Fitting an antibody to the acidic surface of a DUF4926 protein

How can an antibody grip a surface where exposed hydrophobic side chains lie among carboxylates? Covering the first can be rewarding, but stripping water from the second is costly unless they gain a partner. The DUF4926 domain-containing protein from Flavobacteriaceae poses this problem across its strands and loops.

The target sequence, possibly one domain of the protein, is: MFKLYDVVKSKKEISEDIPIDTTGTVVMVYDEFTPIAYEVEFVNNEMETINVVTVEEEDIRSDSSDL

The starting antibody Fv is: VH: QVQLVQSGAEVKKPGSSVKVSCKASGGTDRPPVFGWVRQAPGQGLEWVGSVLVLRGRANYARKFQGRVTITADKSSNIAYMELTSLRFEDTAVYYCARDQPTVTLTAGKQIIVYEEVWGQGTTVTVSS VL: QSALTQPPSASGSPGQSVTISCTGTYNDDVKFDSLSWYQQHAGKVPKLMIFEVSKRPSGVPDRFSGSKSGNTASLTVSGLQAEDEADYYCSSSTDSGSERVFGGGTKLTVL

Predicted complex (target, then binder):
């Protein structure tokens, strides 16, 4: 389960602009759904916003930094 | 600015069905979630259900399970709520709502701006 | 019976602070981290004032603040103004139903 502002990576291609292992930030949690759904702001390698997209828990993984 | 425009008022007999529409317009992005909330005369707010637009997946309050269907048309940005087997107690104003975070530039920095938009409401009256 | 309990009324004078509570009716059922507060003036559509316990949407003045402690969330309205007279609802999700619920509402009167 992810929380608001968690840093995540896509586990698959979300769209042609958002391939596998793209970094994103959780910007909304929709916990009235099962599985829980999220809005994620995905960014490119220049840290520019690609898009804000709806994903489910299985579409993303944690990218927590060690510190 | 996104606006939600709902279909007009309905007068229905007990045992019939009603289908309310909610069209999103004025924005550049498809709405990710539509929620439906009702309010009976003189009463509080009551969640009916929500739908994930791109997945077509809905969830409903337990009291409505089996009588309500919430859908969305991705291509037209219209959400629907259909309530069947109407009872006098279903008389209410039915609202659709949408929340969408947006990213904007302020002083050259990206910030996330949260916004929630409600439709004007649709009055459904169940009367014999 | 809602999973969220609010006092039916609250009141204050202009310039004062008022706090409205929202308490889980059943222990450990409400997901307080997703709790929101709504304002509704008579005859108007509801407006989101607070989401995720303490966050304000764009355009909501900072005299509206939210917090939580244990099984209770609170909305505080500081610098009370006549226009704050409205009904206030808390809303969150429950574990038992996987559904959103609203509290019964609190009528705030500005004296």
């Amino acid at each position: 389960m992810f929380k608001l502002y968690d840093v995540v990576k896509s586990k698959k291609e979300i769209s042609e602009d958002i391939p596998i292992d793209t970094t994103g930030t959780v910007v909304m949690v929709y916990d009235e759904f099962t599985p829980i759904a999220y809005e994620v702001e995905f960014v490119n390698n220049e840290m520019e916003t690609i898009n804000v997209v709806t994903v489910e828990e299985e579409d993303i993984r944690s990218d927590s930094s060690d510190l | 600015q996104v606006q939600l425009v709902q279909s007009g008022a309905e007068v229905k007999k007990p045992g019939s069905s009603v289908k309310v529409s909610c069209k999103a317009s004025g924005g550049t992005d498809r709405p990710p979630v539509f929620g439906w909330v009702r309010q009976a005369p003189g009463q509080g707010l009551e969640w009916v259900g929500s739908v994930l637009v791109l997945r077509g997946r809905a969830n409903y309050a337990r009291k409505f399970q089996g009588r309500v269907t919430i859908t969305a048309d991705k291509s037209s940005n219209i959400a629907y709520m259909e309530l069947t087997s109407l009872r006098f107690e279903d008389t209410a104003v039915y609202y659709c709502a949408r929340d969408q975070p947006t990213v904007t530039l302020t002083a050259g920095k990206q910030i996330i701006v949260y916004e929630e938009v409600w439709g004007q409401g649709t009055t459904v009256t169940v009367s014999s | 019976q809602s999973a969220l309990t609010q006092p039916p009324s609250a009141s204050g004078s202009p310039g004062q602070s008022v706090t409205i509570s929202c308490t889980g009716t059943y222990n450990d059922d409400v997901k307080f981290d997703s709790l929101s507060w709504y304002q509704q003036h008579a005859g108007k559509v509801p407006k989101l004032m607070i989401f995720e316990v303490s966050k304000r949407p764009s355009g909501v003045p900072d005299r509206f603040s939210g917090s939580k402690s244990g099984n209770t969330a609170s909305l505080t309205v500081s610098g009370l103004q006549a226009e704050d007279e409205a009904d206030y609802y808390c809303s969150s999700s429950t574990d038992s139903g996987s559904e959103r619920v609203f509290g019964g509402g609190t009528k705030l009167t500005v004296l």

Binder residues are labelled VH or VL, and unlabelled residues belong to the target. Numbering is sequential along each chain. All structures and binding effects here are model predictions, not laboratory measurements. Each round alters the template, meaning the best design so far, and is compared with it.

Round 1. VH I112, in CDR-H3, packs against V27. What does I to L at position 112 do?

Result: Predicted affinity is essentially unchanged, and the template stays. Leucine also rests on V27, so either hydrophobic isomer seems to serve.

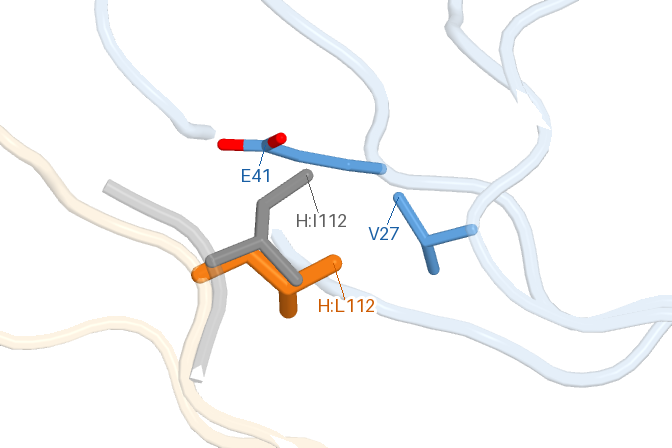
I to L at VH position 112 near V27 and E41, with the old side chain gray, the new one orange and target residues blue. Only one of the repeated predictions is pictured each time, with dashes for its possible hydrogen bonds; the text follows the consensus of the predictions, so the two can differ.

Round 2. VH S50, in CDR-H2, hydrogen-bonds to E32 and lies against F33. How does S to Y at position 50 fare?

Result: It ranks lower, and the model cannot place the antibody with confidence. Tyrosine keeps a hydroxyl, but its ring probably needs more room than this spot offers.

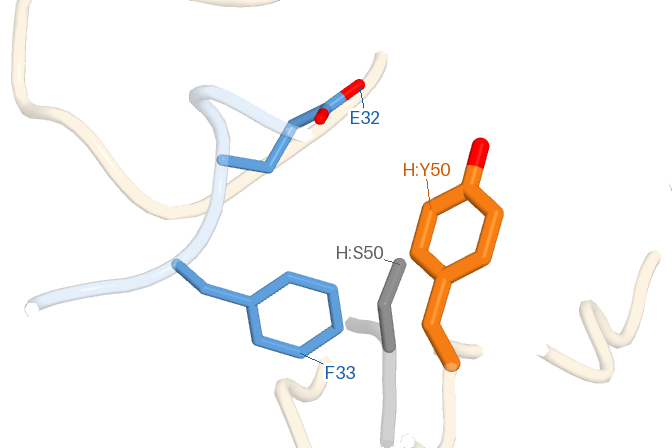
S to Y at VH position 50, with E32 and F33.

Round 3. VH L52, in CDR-H2, packs against F33 and A37, while VL K31, in CDR-L1, only grazes D31. What follows from L to V at VH position 52 together with K to S at VL position 31?

Result: The pair is predicted to impair binding, and no reliable pose emerges. Shorter hydrophobic reach or the loss of a positive charge could be responsible, but the effects cannot be separated.

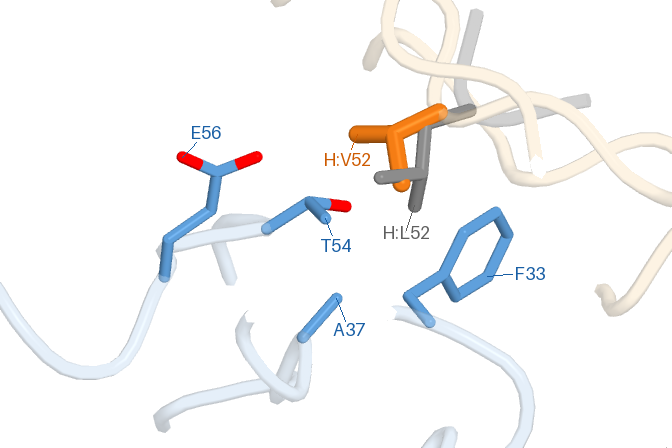
L to V at VH position 52, with F33, A37, T54 and E56.

Round 4. VH L52 still sits against F33 and A37. What about L to F at position 52, alone?

Result: The variant is expected to be a weaker binder, with an uncertain pose. A rigid, flat ring may fit poorly where a branched chain sat.

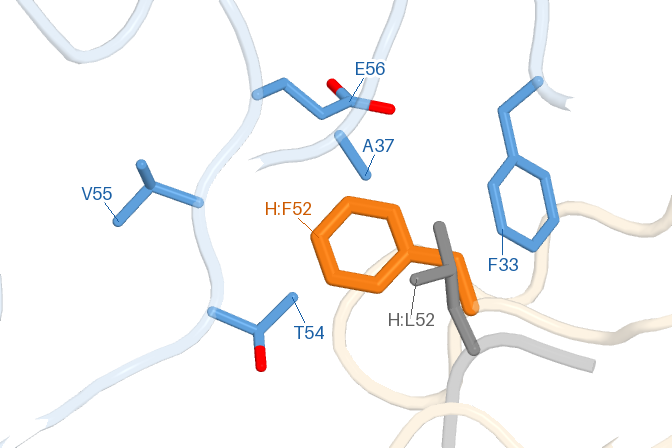
L to F at VH position 52, with F33, A37, T54, V55 and E56.

Round 5. At the same contact with F33 and A37, what does L to Y at VH position 52 do?

Result: Predicted affinity decreases, again without a dependable pose. Neither ring matches leucine, which suggests that shape matters here as well as hydrophobicity.

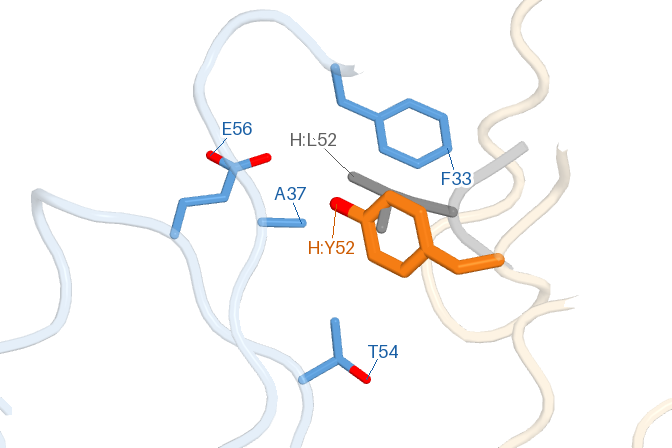
L to Y at VH position 52, with F33, A37, T54 and E56.

Round 6. VH N59, in CDR-H2, hydrogen-bonds to the E32 backbone and touches F33. VL R100, in CDR-L3, forms a salt bridge with D31 and packs against E32. What happens with N to D at VH position 59 and R to S at VL position 100?

Result: The design ranks lower, and its placement is unresolved. Both substitutions make the binder more negative beside an acidic loop, a plausible cause, though neither is isolated.

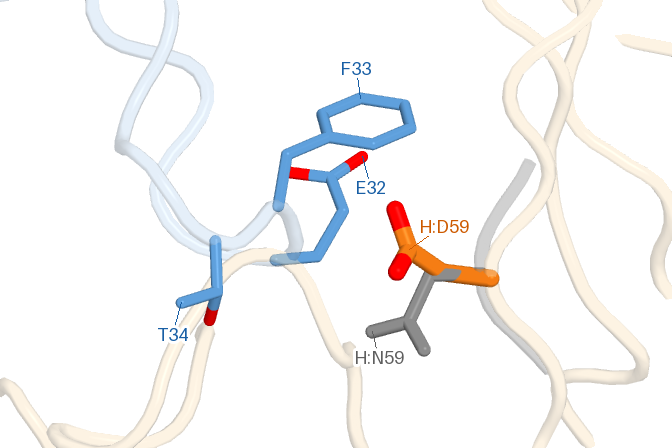
N to D at VH position 59, laid onto the earlier design's pose, with E32, F33 and T34.

Round 7. VH V103, in CDR-H3, packs against E41. What is the effect of V to I at position 103?

Result: It ranks about level, so the template stays. Isoleucine touches V52 as well as E41, but VH P101 loses contact with V27, perhaps cancelling the gain.

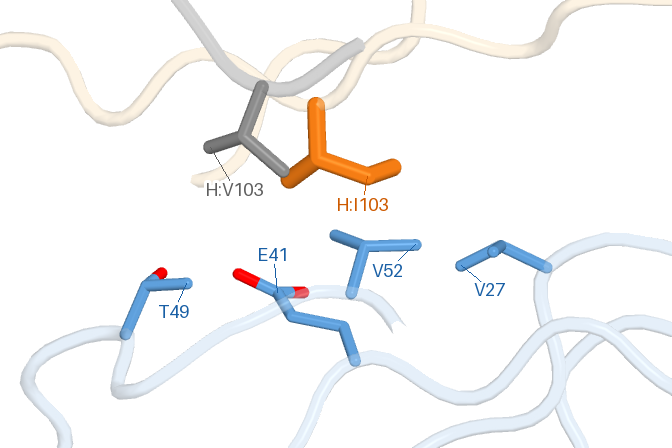
V to I at VH position 103, with V27, E41, T49 and V52.

Round 8. VH Q110, in CDR-H3, hydrogen-bonds to T49. How does Q to K at position 110 compare?

Result: The variant is predicted to bind more tightly and becomes the template. Lysine forms a salt bridge with E41 and a hydrogen bond to the M47 backbone, while VH Y114 gains one to the V27 backbone. Giving the E41 carboxylate a charged partner is the likely benefit.

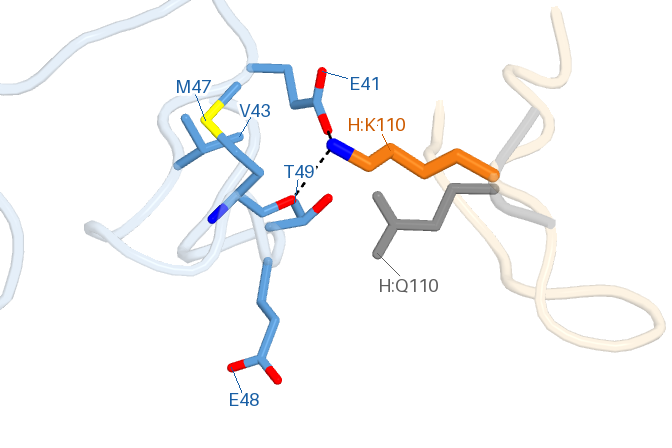
Q to K at VH position 110, with E41, M47 and T49.

Round 9. In this template, VL R100 packs against E32. What does R to Y at position 100 bring?

Result: Predicted affinity decreases, and the model settles on no clear arrangement. Tyrosine offers packing surface but lacks the positive charge that probably suits D31 and E32.

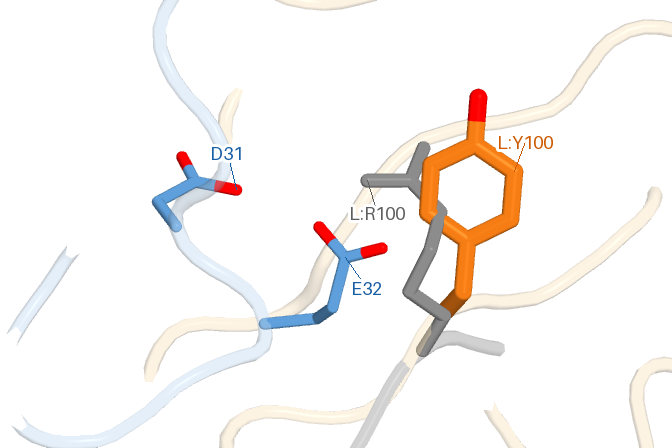
R to Y at VL position 100, with D31 and E32.

Round 10. VH P31, in CDR-H1, has no consistent target contact, and VH P101, in CDR-H3, packs against V27 and E39. What comes of P to N at position 31 with P to V at position 101?

Result: The pair is predicted to improve binding, and both substitutions are carried forward. The backbone of VH N31 hydrogen-bonds to T54, and VH V101 keeps the V27 contact while leaving E39. Replacing proline frees a backbone NH and may let each loop settle differently, but neither change can be credited alone.

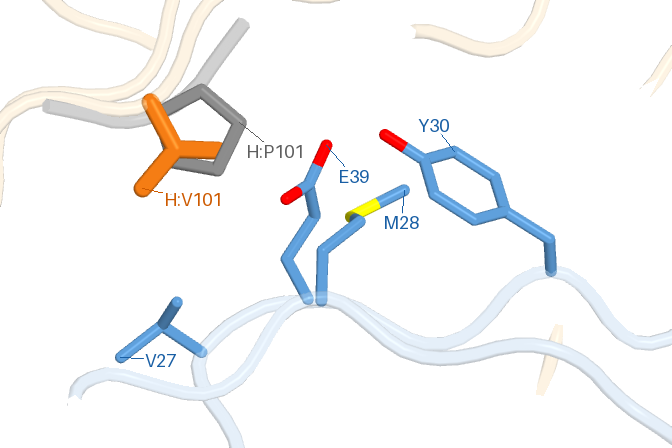
P to V at VH position 101, with V27, M28, Y30 and E39.

Round 11. VH K110 pairs with E41 and hydrogen-bonds to the M47 backbone. What does the reversal, K to Q at position 110, do in this template?

Result: It is predicted to bind more weakly, so lysine stays. Glutamine hydrogen-bonds to E41 and T49, but these neutral bonds apparently do not make up for the salt bridge, in agreement with round 8.

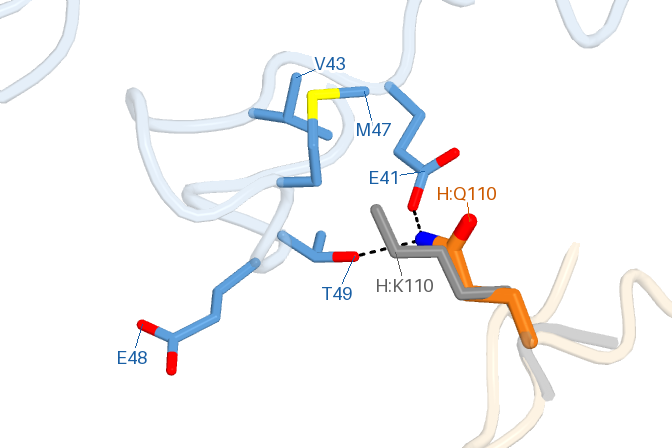
K to Q at VH position 110, with E41, M47 and T49.

Round 12. VH N59 hydrogen-bonds to the E32 backbone. How does N to F at position 59 fare?

Result: It ranks far lower, with no trustworthy pose. Phenylalanine is bulkier and, like the aspartate of round 6, cannot donate a side-chain hydrogen bond, so a compact donor may be what fits.

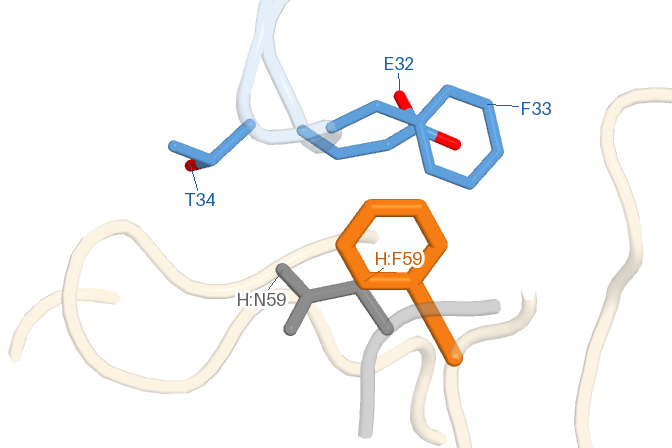
N to F at VH position 59, with E32, F33 and T34.

Round 13. VL K31 now hydrogen-bonds to the backbone of target D31, while VL R100 makes a salt bridge with D31 and packs against E32. What follows from K to I at position 31 and R to P at position 100?

Result: The design is expected to be a weaker binder. Isoleucine makes no lasting contact, and proline keeps only the packing against E32. Removing positive partners from this acidic loop probably hurts, although each substitution's share is unknown.

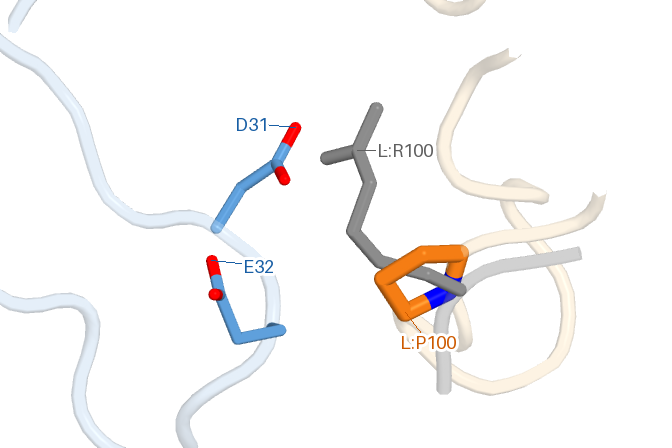
R to P at VL position 100, with D31 and E32.

Round 14. VH D99, in CDR-H3, lies against Y30. What does D to L at position 99 do?

Result: Predicted affinity increases, and this becomes the template. Leucine packs against M28, and VH V103 picks up T49, although VH S50 loses its hold on E32 and VH Y114 leaves M28. The likely gain is a hydrophobic partner for methionine in place of a carboxylate facing an acidic target.

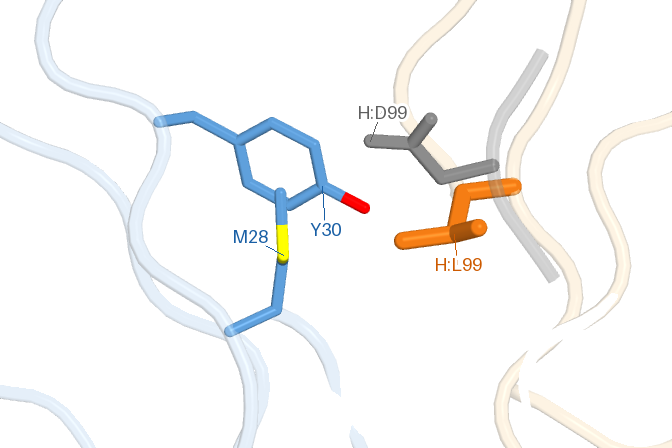
D to L at VH position 99, with M28 and Y30.

Round 15. VH P32, in CDR-H1, only brushes T54. What is the effect of P to G at position 32?

Result: The variant ranks higher and is adopted as the template. Glycine also makes little contact, and the hydrogen bond to T54 passes from VH N31 to VH D29. The contacts do not explain the gain, though a more flexible loop might.

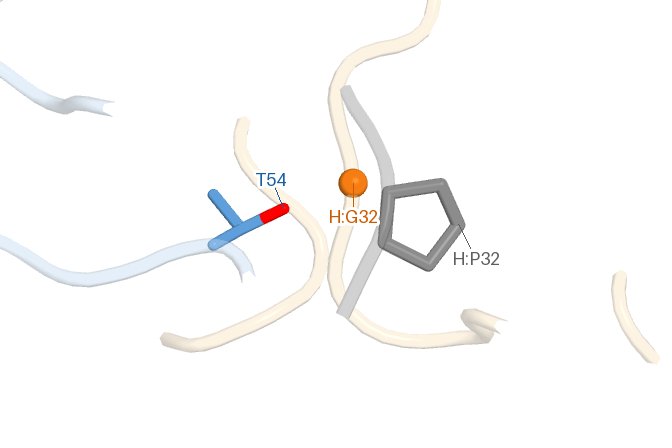
P to G at VH position 32, with T54.

Round 16. VH V103 packs against E41 and T49. What happens with V to E at position 103?

Result: It is predicted to bind much more weakly. Glutamate scarcely reaches T49, VH K110 loses its bonds to E41 and M47, and VH V101 leaves V27. Repulsion from E41 probably displaces the loop, whereas uncharged isoleucine was tolerated.

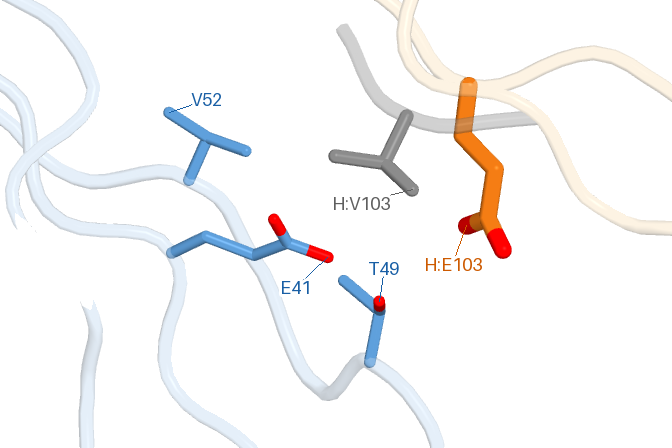
V to E at VH position 103, with E41, T49 and V52.

Round 17. VH Y114, in CDR-H3, packs against V27 and hydrogen-bonds to its backbone. What does Y to F at position 114 do?

Result: The substitution is predicted to impair binding. The ring still rests on V27 but the hydrogen bond is gone, which points to a useful role for the hydroxyl.

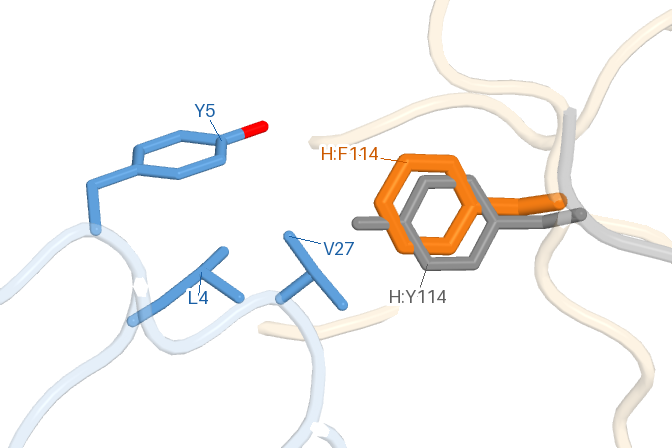
Y to F at VH position 114, with L4, Y5 and V27.

Round 18. VH L54, in CDR-H2, packs against V55. How does L to H at position 54 compare?

Result: Predicted affinity is about the same, and the template stays. Histidine packs against T54 instead, while the hydrogen bonds from VH D29 and VL K31 disappear. The contacts leave it unclear why this costs so little.

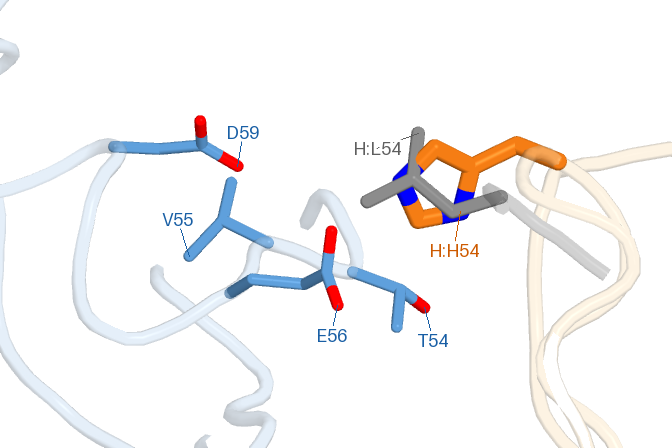
L to H at VH position 54, with T54, V55, E56 and D59.

The best design is the template from round 15, which ranks far higher than the start and has a confidently modelled interface. All its substitutions are in VH: P to N at position 31, P to G at 32, D to L at 99, P to V at 101 and Q to K at 110.

Its sequence is: VH: QVQLVQSGAEVKKPGSSVKVSCKASGGTDRNGVFGWVRQAPGQGLEWVGSVLVLRGRANYARKFQGRVTITADKSSNIAYMELTSLRFEDTAVYYCARLQVTVTLTAGKKIIVYEEVWGQGTTVTVSS VL: QSALTQPPSASGSPGQSVTISCTGTYNDDVKFDSLSWYQQHAGKVPKLMIFEVSKRPSGVPDRFSGSKSGNTASLTVSGLQAEDEADYYCSSSTDSGSERVFGGGTKLTVL

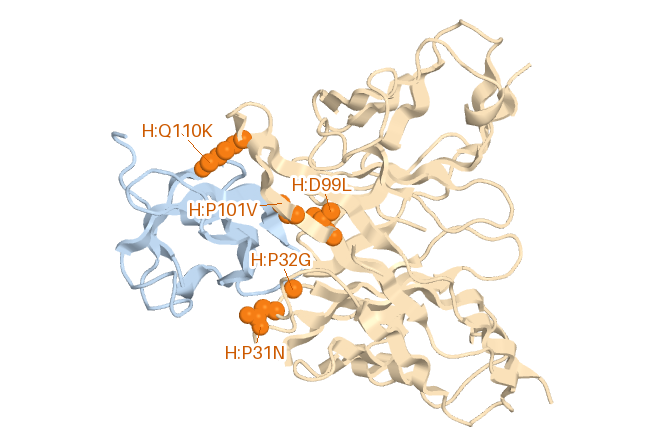
The final complex, with the target pale blue, the binder pale orange and side chains that differ from the start as orange spheres.

What, then, does this target want? The predictions favor positive charges facing its carboxylates: lysine at VH 110 for E41, and arginine at VL 100 for the D31 and E32 loop. VH R55 and VH R57 likewise pair with E56, and VH R55 with E58 and D59, though neither arginine was varied.

On the hydrophobic patches, they favor aliphatic side chains: leucine at VH 99 for M28, leucine at VH 52 for F33 and A37, and isoleucine or leucine at VH 112 near V27. Valine or isoleucine suits VH 103. Backbone hydrogen bonds appear to call for asparagine at VH 59 and tyrosine at VH 114, while VH 50 does better small. Glycine is preferred to proline at VH 32, and replacing the prolines at VH 31 and 101 is favored as a pair.

The changes to avoid, by these predictions, are aromatic rings at VH 50, 52 and 59, loss of the hydroxyl at VH 114, loss of the positive charge at VH 110 or VL 100, and especially a carboxylate at VH 103 beside E41.